User: The target is pseudoazurin from Campylobacterales, possibly just one domain of it.

Target sequence: MTTKNLLALAFLAACSLAFAKDYEIKMLNKGAEGPMVFEPAFVHIQPGDTITFVATDPTHNARSVVIPAGAEKFQTPQTMMRNKGEKFTIKPNKEGVYVYECIPHTPMGMVGIFQVGKATNAAAINDGIFKQPKAKERLNKYIQQIKK

Starting minibinder sequence: DENEVLYSIIEEGGIIFAAIGFKKNYEKVEEILKEKVKISDKAAKEIMKFVSENIDSDADEDIEDDDYRYDVRVVAFGDELVLQISIRPKNLKD

Co-folded model of the target and the binder:
Amino acid sequence: MTTKNLLALAFLAACSLAFAKDYEIKMLNKGAEGPMVFEPAFVHIQPGDTITFVATDPTHNARSVVIPAGAEKFQTPQTMMRNKGEKFTIKPNKEGVYVYECIPHTPMGMVGIFQVGKATNAAAINDGIFKQPKAKERLNKYIQQIKK
Amino acid sequence: DENEVLYSIIEEGGIIFAAIGFKKNYEKVEEILKEKVKISDKAAKEIMKFVSENIDSDADEDIEDDDYRYDVRVVAFGDELVLQISIRPKNLKD
């Protein structure tokens, strides 16, 4: 490789590191899986990316339940978001698996997972996180999507 | 608004799920239970007593009347409370 090719390669690598991606998660009264869902219910992102929860339907929220060691807990500002289309954005920069819930609707299985980079805490992720049968059932489906 | 109460009610598989978010307006919560969720006066009073006893912590209780079983949970979240109720007819298949 010539010196010019080395410089071009370095510039391309630097440019790719400059772009963060935002991942929208809709909070819905009814989705493809049934009533009271986050869509998508599983997403894999990289450090530096953002997640935006969208109150497509009102009365939902999102609160972290399990987070990787050293990560920050997150929660939407209200237990029930009031305004259709209201957004709440987080930047979860610690690698690992994050499990979250909709406080009002966990009994109906309104739970989700996102993964940042490597699944550093995968061993801590199981259906014992929730008491409610529907939340356990849905969580078990989403756990299958965790990337090693 | 300290007096505002938000709620959702859905039926699935013969079970009614209600969620009520509020701060201080206990009278409006009880009104919603009776008029929107449409549970018995007895069950509503038992639920509101349970709520009043658990304003600072997460708690669960099972309540019954003649026709229904009620799975009741209170979740504290800052200065807000969420009352979750699952209402199952006693004649429903398990």
């Amino acid at each position: 490789m010539t010196t010019k090719n080395l410089l071009a390669l370095a510039f391309l690598a630097a440019c790719s590191l400059a772009f963060a991606k935002d991942y929208e998660i809709k909070m819905l009264n009814k989705g493809a899986e049934g009533p009271m869902v986050f869509e998508p219910a599983f997403v894999h992102i990289q450090p530096g990316d953002t997640i935006t929860f969208v109150a497509t339907d009102p009365t939902h929220n999102a609160r972290s339940v399990v987070i990787p060691a050293g990560a920050e807990k997150f929660q939407t500002p209200q237990t029930m978001m009031r305004n259709k289309g209201e957004k709440f954005t987080i930047k979860p920069n610690k690698e690992g698996v994050y499990v979250y819930e909709c406080i009002p609707h966990t009994p109906m299985g309104m739970v989700g997972i996102f993964q940042v980079g490597k699944a550093t805490n995968a061993a801590a992720i199981n259906d014992g996180i929730f008491k409610q049968p529907k939340a356990k059932e849905r969580l078990n489906k989403y756990i299958q999507q965790i990337k090693k | 608004d300290e007096n505002e109460v938000l709620y959702s009610i859905i039926e699935e598989g013969g079970i009614i799920f209600a969620a009520i978010g509020f701060k201080k307006n206990y009278e409006k919560v009880e009104e919603i239970l009776k008029e929107k969720v449409k549970i018995s006066d007895k069950a509503a009073k038992e639920i509101m007593k349970f709520v009043s006893e658990n304003i600072d912590s997460d708690a669960d209780e099972d309540i019954e009347d003649d026709d229904y079983r009620y799975d009741v949970r209170v979740v504290a979240f800052g200065d807000e409370l969420v009352l979750q109720i699952s209402i199952r007819p006693k004649n429903l298949k398990d």

Model: All structures and binding effects here are computed, not measured, so they may be mistaken.

User: What does E4K/E12K do to the binder?

Model: The pair is expected to hurt, so the parent sequence stays. E4, in a binder loop, forms a salt bridge with target R82, whereas K4 puts a positive charge beside that arginine. On the first strand, K12 rests against target P35 just as E12 does. Repulsion at position 4 is the likelier cause, though the mutations are not separated.

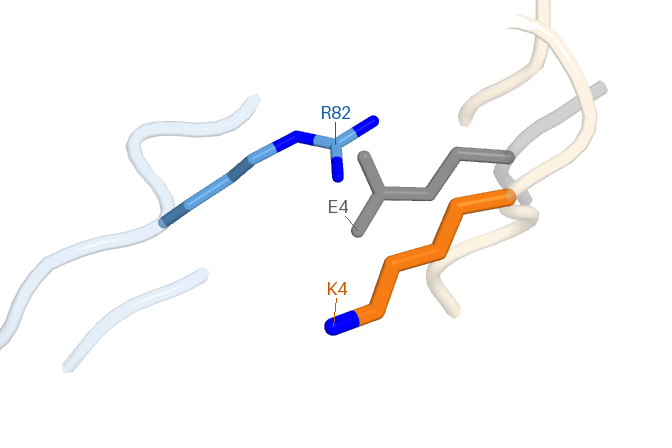
Binder mutation E4K beside target R82, with the old side chain gray, the new one orange and target residues blue. Here and below, any dashes link polar atoms that lie close in one sampled model; the discussion ignores those that don't recur across predictions.

User: What about S8E?

Model: No real change is predicted, and S8 stays. This first-strand serine hydrogen bonds to target H105, and the longer glutamate reaches T59 as well. Binder E12 and V82 meanwhile lose contact with target P35 and P104, which may offset the addition.

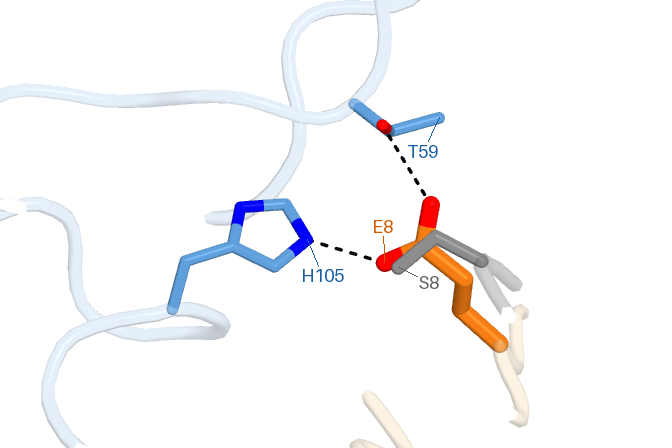
S8E with target T59 and H105.

User: And D56E?

Model: It is expected to be neutral and is not kept. Neither acidic side chain makes lasting contact with the target from this binder loop.

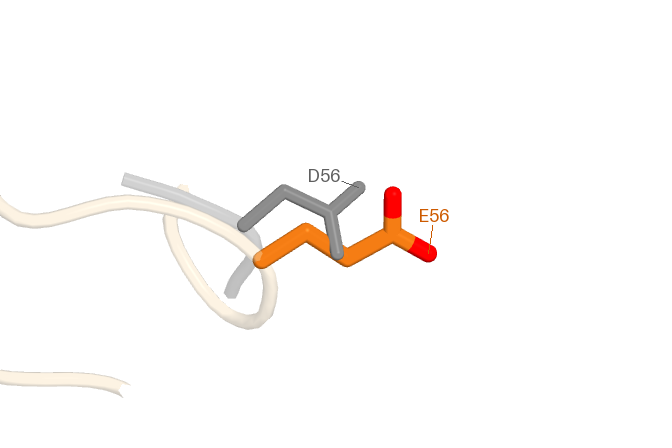
D56E, with no target residue near enough to draw.

User: How does E12W fare?

Model: Predicted binding stays about level, so the parent sequence is unchanged. E12 touches target P35, while the broad tryptophan ring also covers M108, K134 and R138. However, binder E4 loses its salt bridge to target R82, and binder L6 leaves target M80. Contact at one spot seems to be traded for contact at another.

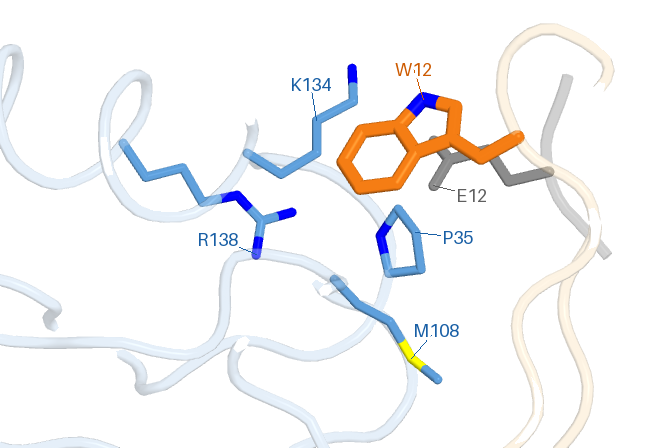
E12W with target P35, M108, K134 and R138.

User: What happens with E80L/Q84Y?

Model: This candidate is a large predicted loss and is dropped. On the binder's fifth strand, E80 hydrogen bonds to target T79, including its backbone, while Q84 bonds to the backbone of target I103 and lies against P107. The mutant has no reliable modelled placement, so its contacts are unknown. Leucine cannot make those side-chain bonds and tyrosine may be too bulky, but either mutation could be responsible.

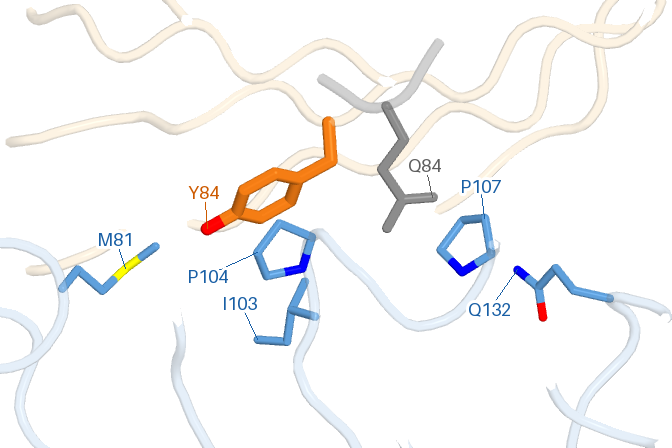
Q84Y with target M81, I103, P104, P107 and Q132.

User: What does F17Y/F77A give?

Model: A predicted gain, and this candidate becomes the parent sequence. On the second strand, F17 touches target M108, and Y17 adds P107. On the fourth, F77 lies against target Q75, Q78, T79 and I103, whereas A77 only grazes that area. Tyrosine may fit its patch better, or removing the other ring may ease crowding. This pair alone cannot say which.

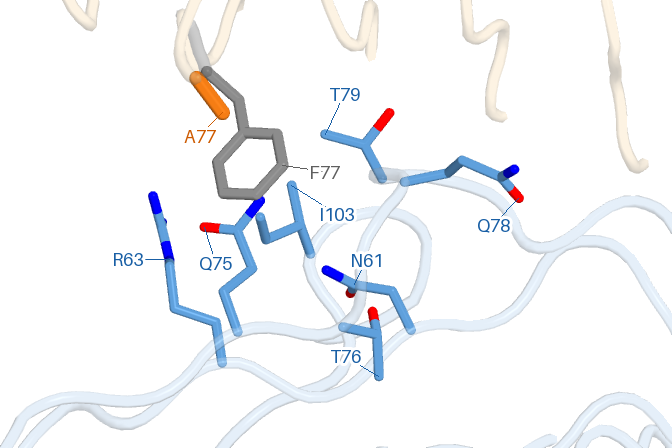
F77A with target residues including R63, Q75, Q78, T79 and I103.

User: How does R73K compare with that?

Model: It makes little predicted difference, so R73 remains. The arginine, on the binder's fourth strand, only brushes target Q132, and lysine finds no steady partner. Binder D60 also loses its salt bridge to target K131, apparently at little cost.

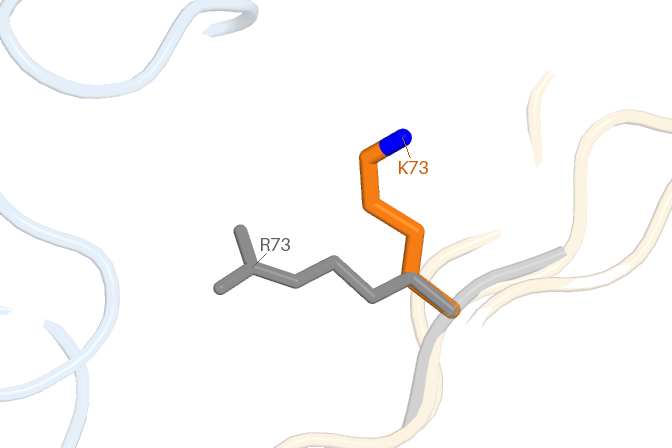
R73K, with the old binder overlaid on the new pose and no target residue close enough to show.

User: And Q84N?

Model: This mutation is expected to help, and it joins the parent sequence. Asparagine keeps glutamine's hydrogen bond to the target I103 backbone and its contact with P107. Salt bridges also appear from binder D58 to target R63 and from binder R73 to target E101, although binder V82 leaves target P104. The shorter amide may let the binder settle where those charges can pair.

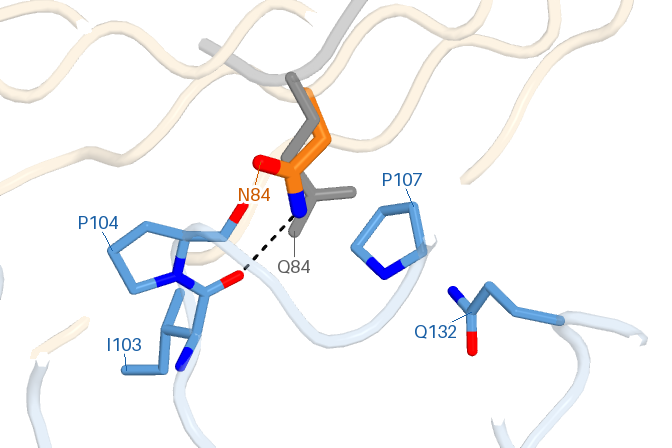
Q84N with target I103, P104, P107 and Q132.

User: What is the effect of S8P/E80V?

Model: The result is a predicted loss, and neither mutation is kept. The hydrogen bonds from binder S8 to target H105 and from binder E80 to target T79 vanish, and neither replacement holds a contact. The binder's E4 salt bridge and L6 packing go too. Proline may distort the first strand and valine lacks a polar tip, but their effects cannot be told apart.

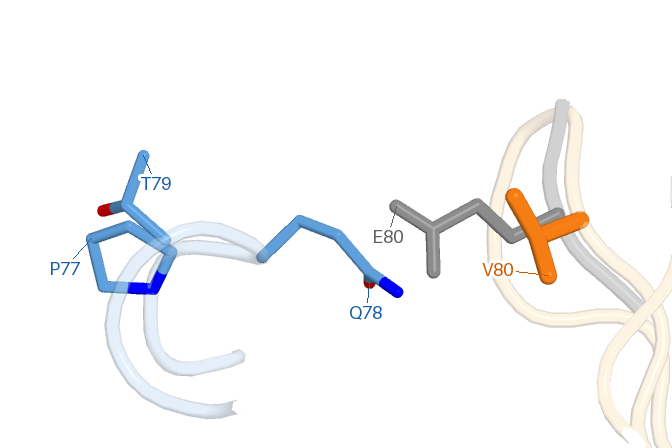
E80V with target P77, Q78 and T79.

User: What about A19W/A77Y?

Model: Together they are expected to hurt badly, so both alanines stay. A19, on the second strand, sits against target P104, and W19 also reaches M80. Where A77 makes only light contact, Y77 presses on target R63, Q75, Q78, T79 and I103 and hydrogen bonds to T76 and Q78. Yet binder S8 loses its bond to target H105, and binder E80 its bond to the target T79 backbone. One or both rings may push the binder out of position.

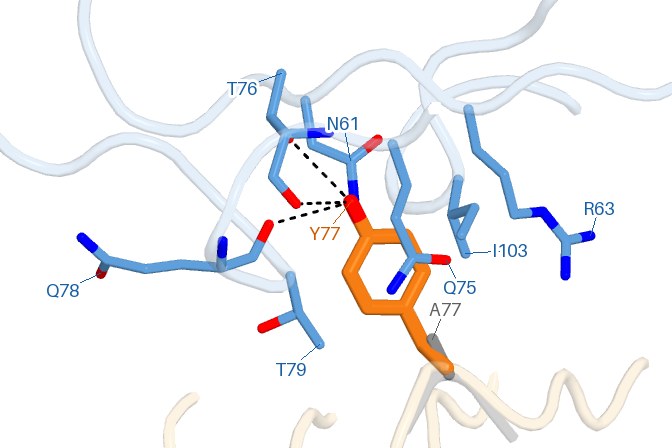
A77Y with target residues including R63, Q75, T76, Q78, T79 and I103.

User: How does S8A/E80G turn out?

Model: It brings a large predicted loss and is set aside. A8 has no hydroxyl to bond with target H105. G80 bonds to target T79 through its own backbone, but lacks glutamate's side-chain contacts, and binder V82 loses touch with T79. New bonds to that threonine from binder A77 and D79 evidently do not compensate. Glycine may also loosen the strand, though neither mutation is tested alone.

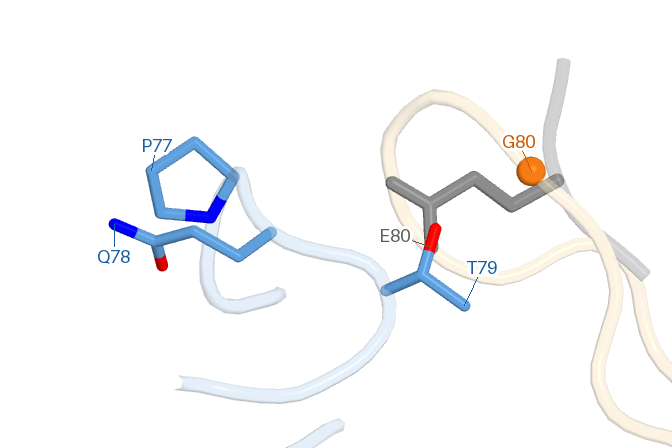
E80G with target P77, Q78 and T79.

User: What if Y17F restores the original residue there?

Model: The reversal is expected to hurt greatly, so Y17 is retained. Both rings lie against target P107 and M108, but with phenylalanine, binder N84 loses its hydrogen bond to the target I103 backbone. This isolates the hydroxyl as important in the current parent sequence. It has no modelled hydrogen bond to the target, so it may help indirectly, perhaps by positioning N84.

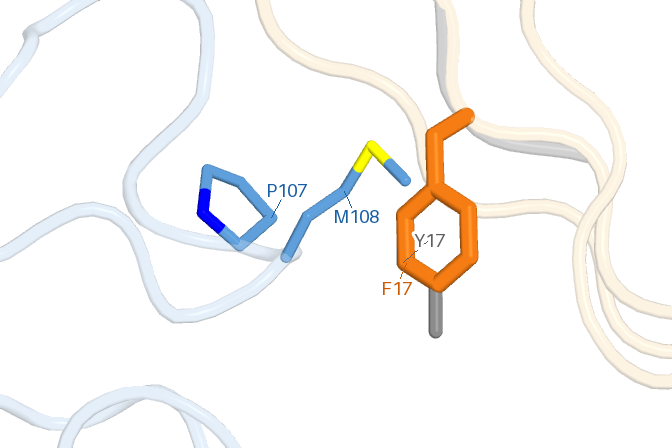
Y17F with target P107 and M108.

User: What does G21L do?

Model: A loss is predicted, and the parent sequence keeps glycine. G21, on the second strand, scarcely reaches target M80, while leucine contacts both T79 and M80. Binder D60 gains a hydrogen bond to target Q132, but binder L6 leaves target M80 and R82, and the E4 salt bridge breaks. Leucine may displace more useful contacts than it supplies.

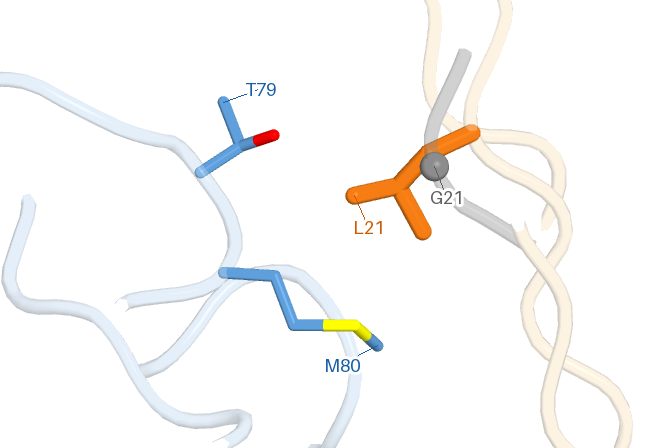
G21L with target T79 and M80.

User: And A77P?

Model: That is a large predicted loss, so A77 stays. Proline sits more firmly against target Q75, T79 and I103 than alanine does, and the contacts do not explain the result. Its constrained backbone and missing amide hydrogen may disturb the binder's fourth strand.

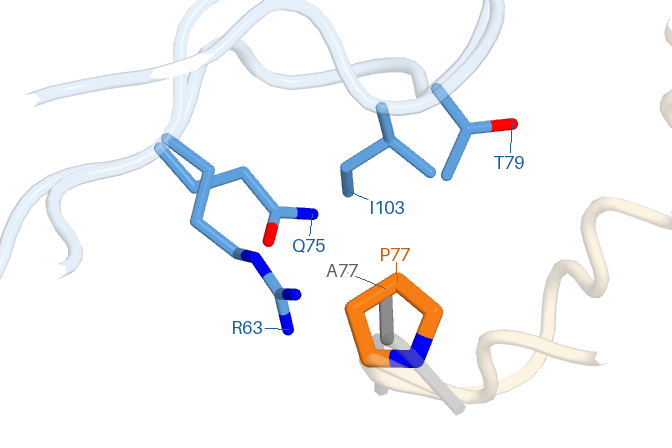
A77P with target R63, Q75, T79 and I103.

User: How about G21H?

Model: Histidine is expected to help and is carried forward. Where glycine hardly meets the target, H21 lies against T79, M80 and P104 and hydrogen bonds to T79. Binder D60 gains a bond to target Q132, while binder L6, S8 and I10 lose contacts with target R82, H105 and M36, respectively. Unlike leucine, histidine preserves the E4 salt bridge and L6's contact with target M80. A flat, polar ring seems to suit this space better than a branched hydrocarbon.

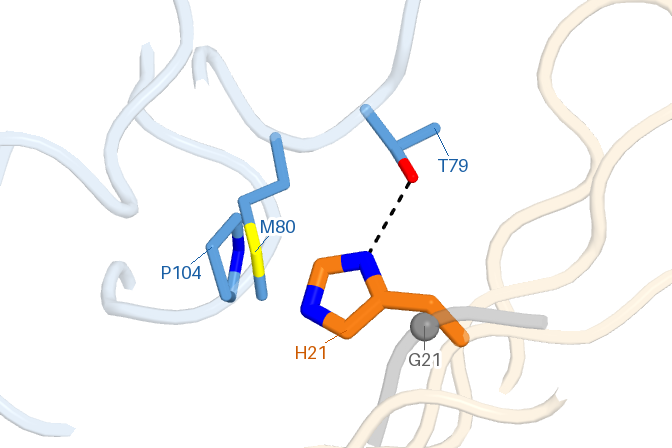
G21H with target T79, M80 and P104.

User: Which design is best overall?

Model: The one carrying F17Y/G21H/F77A/Q84N, a large predicted gain over the start, with a confidently modelled interface.

Final sequence: DENEVLYSIIEEGGIIYAAIHFKKNYEKVEEILKEKVKISDKAAKEIMKFVSENIDSDADEDIEDDDYRYDVRVVAAGDELVLNISIRPKNLKD

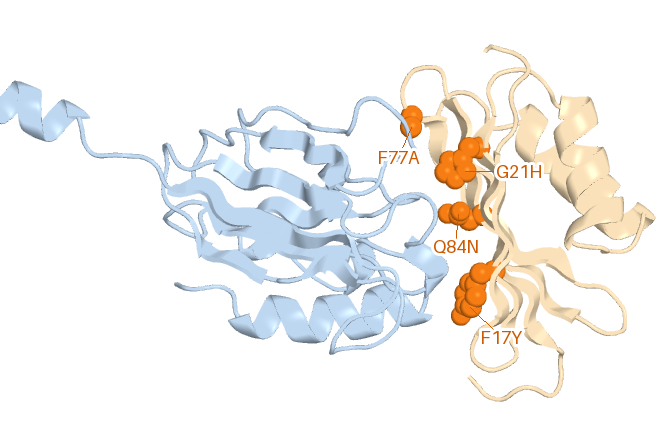
The final complex, with the target pale blue, the binder pale orange and side chains that differ from the start as orange spheres.

User: What does this target want from a binder?

Model: The predictions favor a sheet that covers the target's nonpolar M80, I103, P104, P107 and M108 while supplying well-placed hydrogen bonds. Binder L6, I10, A19, V75 and V82 provide nonpolar contact, and position 17 does better with tyrosine than phenylalanine. The short amide of binder N84 suits the target I103 backbone, while binder H21 and E80 bond to target T79. Every candidate replacing E80 is a predicted loss, though each carries another mutation.

Around this patch, the models pair acidic binder residues E4 and D58 with target R82 and R63, and basic binder R73 with target E101, although lysine at 73 is tolerated in an earlier parent sequence. Binder positions 8, 12 and 56 also accept some change, and S8's bond to target H105 appears dispensable.

The predictions favor alanine at binder position 77 and argue against proline there or leucine at 21. With less certainty, since these come from paired mutations, they also discourage a positive charge facing target R82 and large rings at binder positions 19, 77 and 84. Added contact is not expected to be enough by itself, especially when it costs existing hydrogen bonds or salt bridges.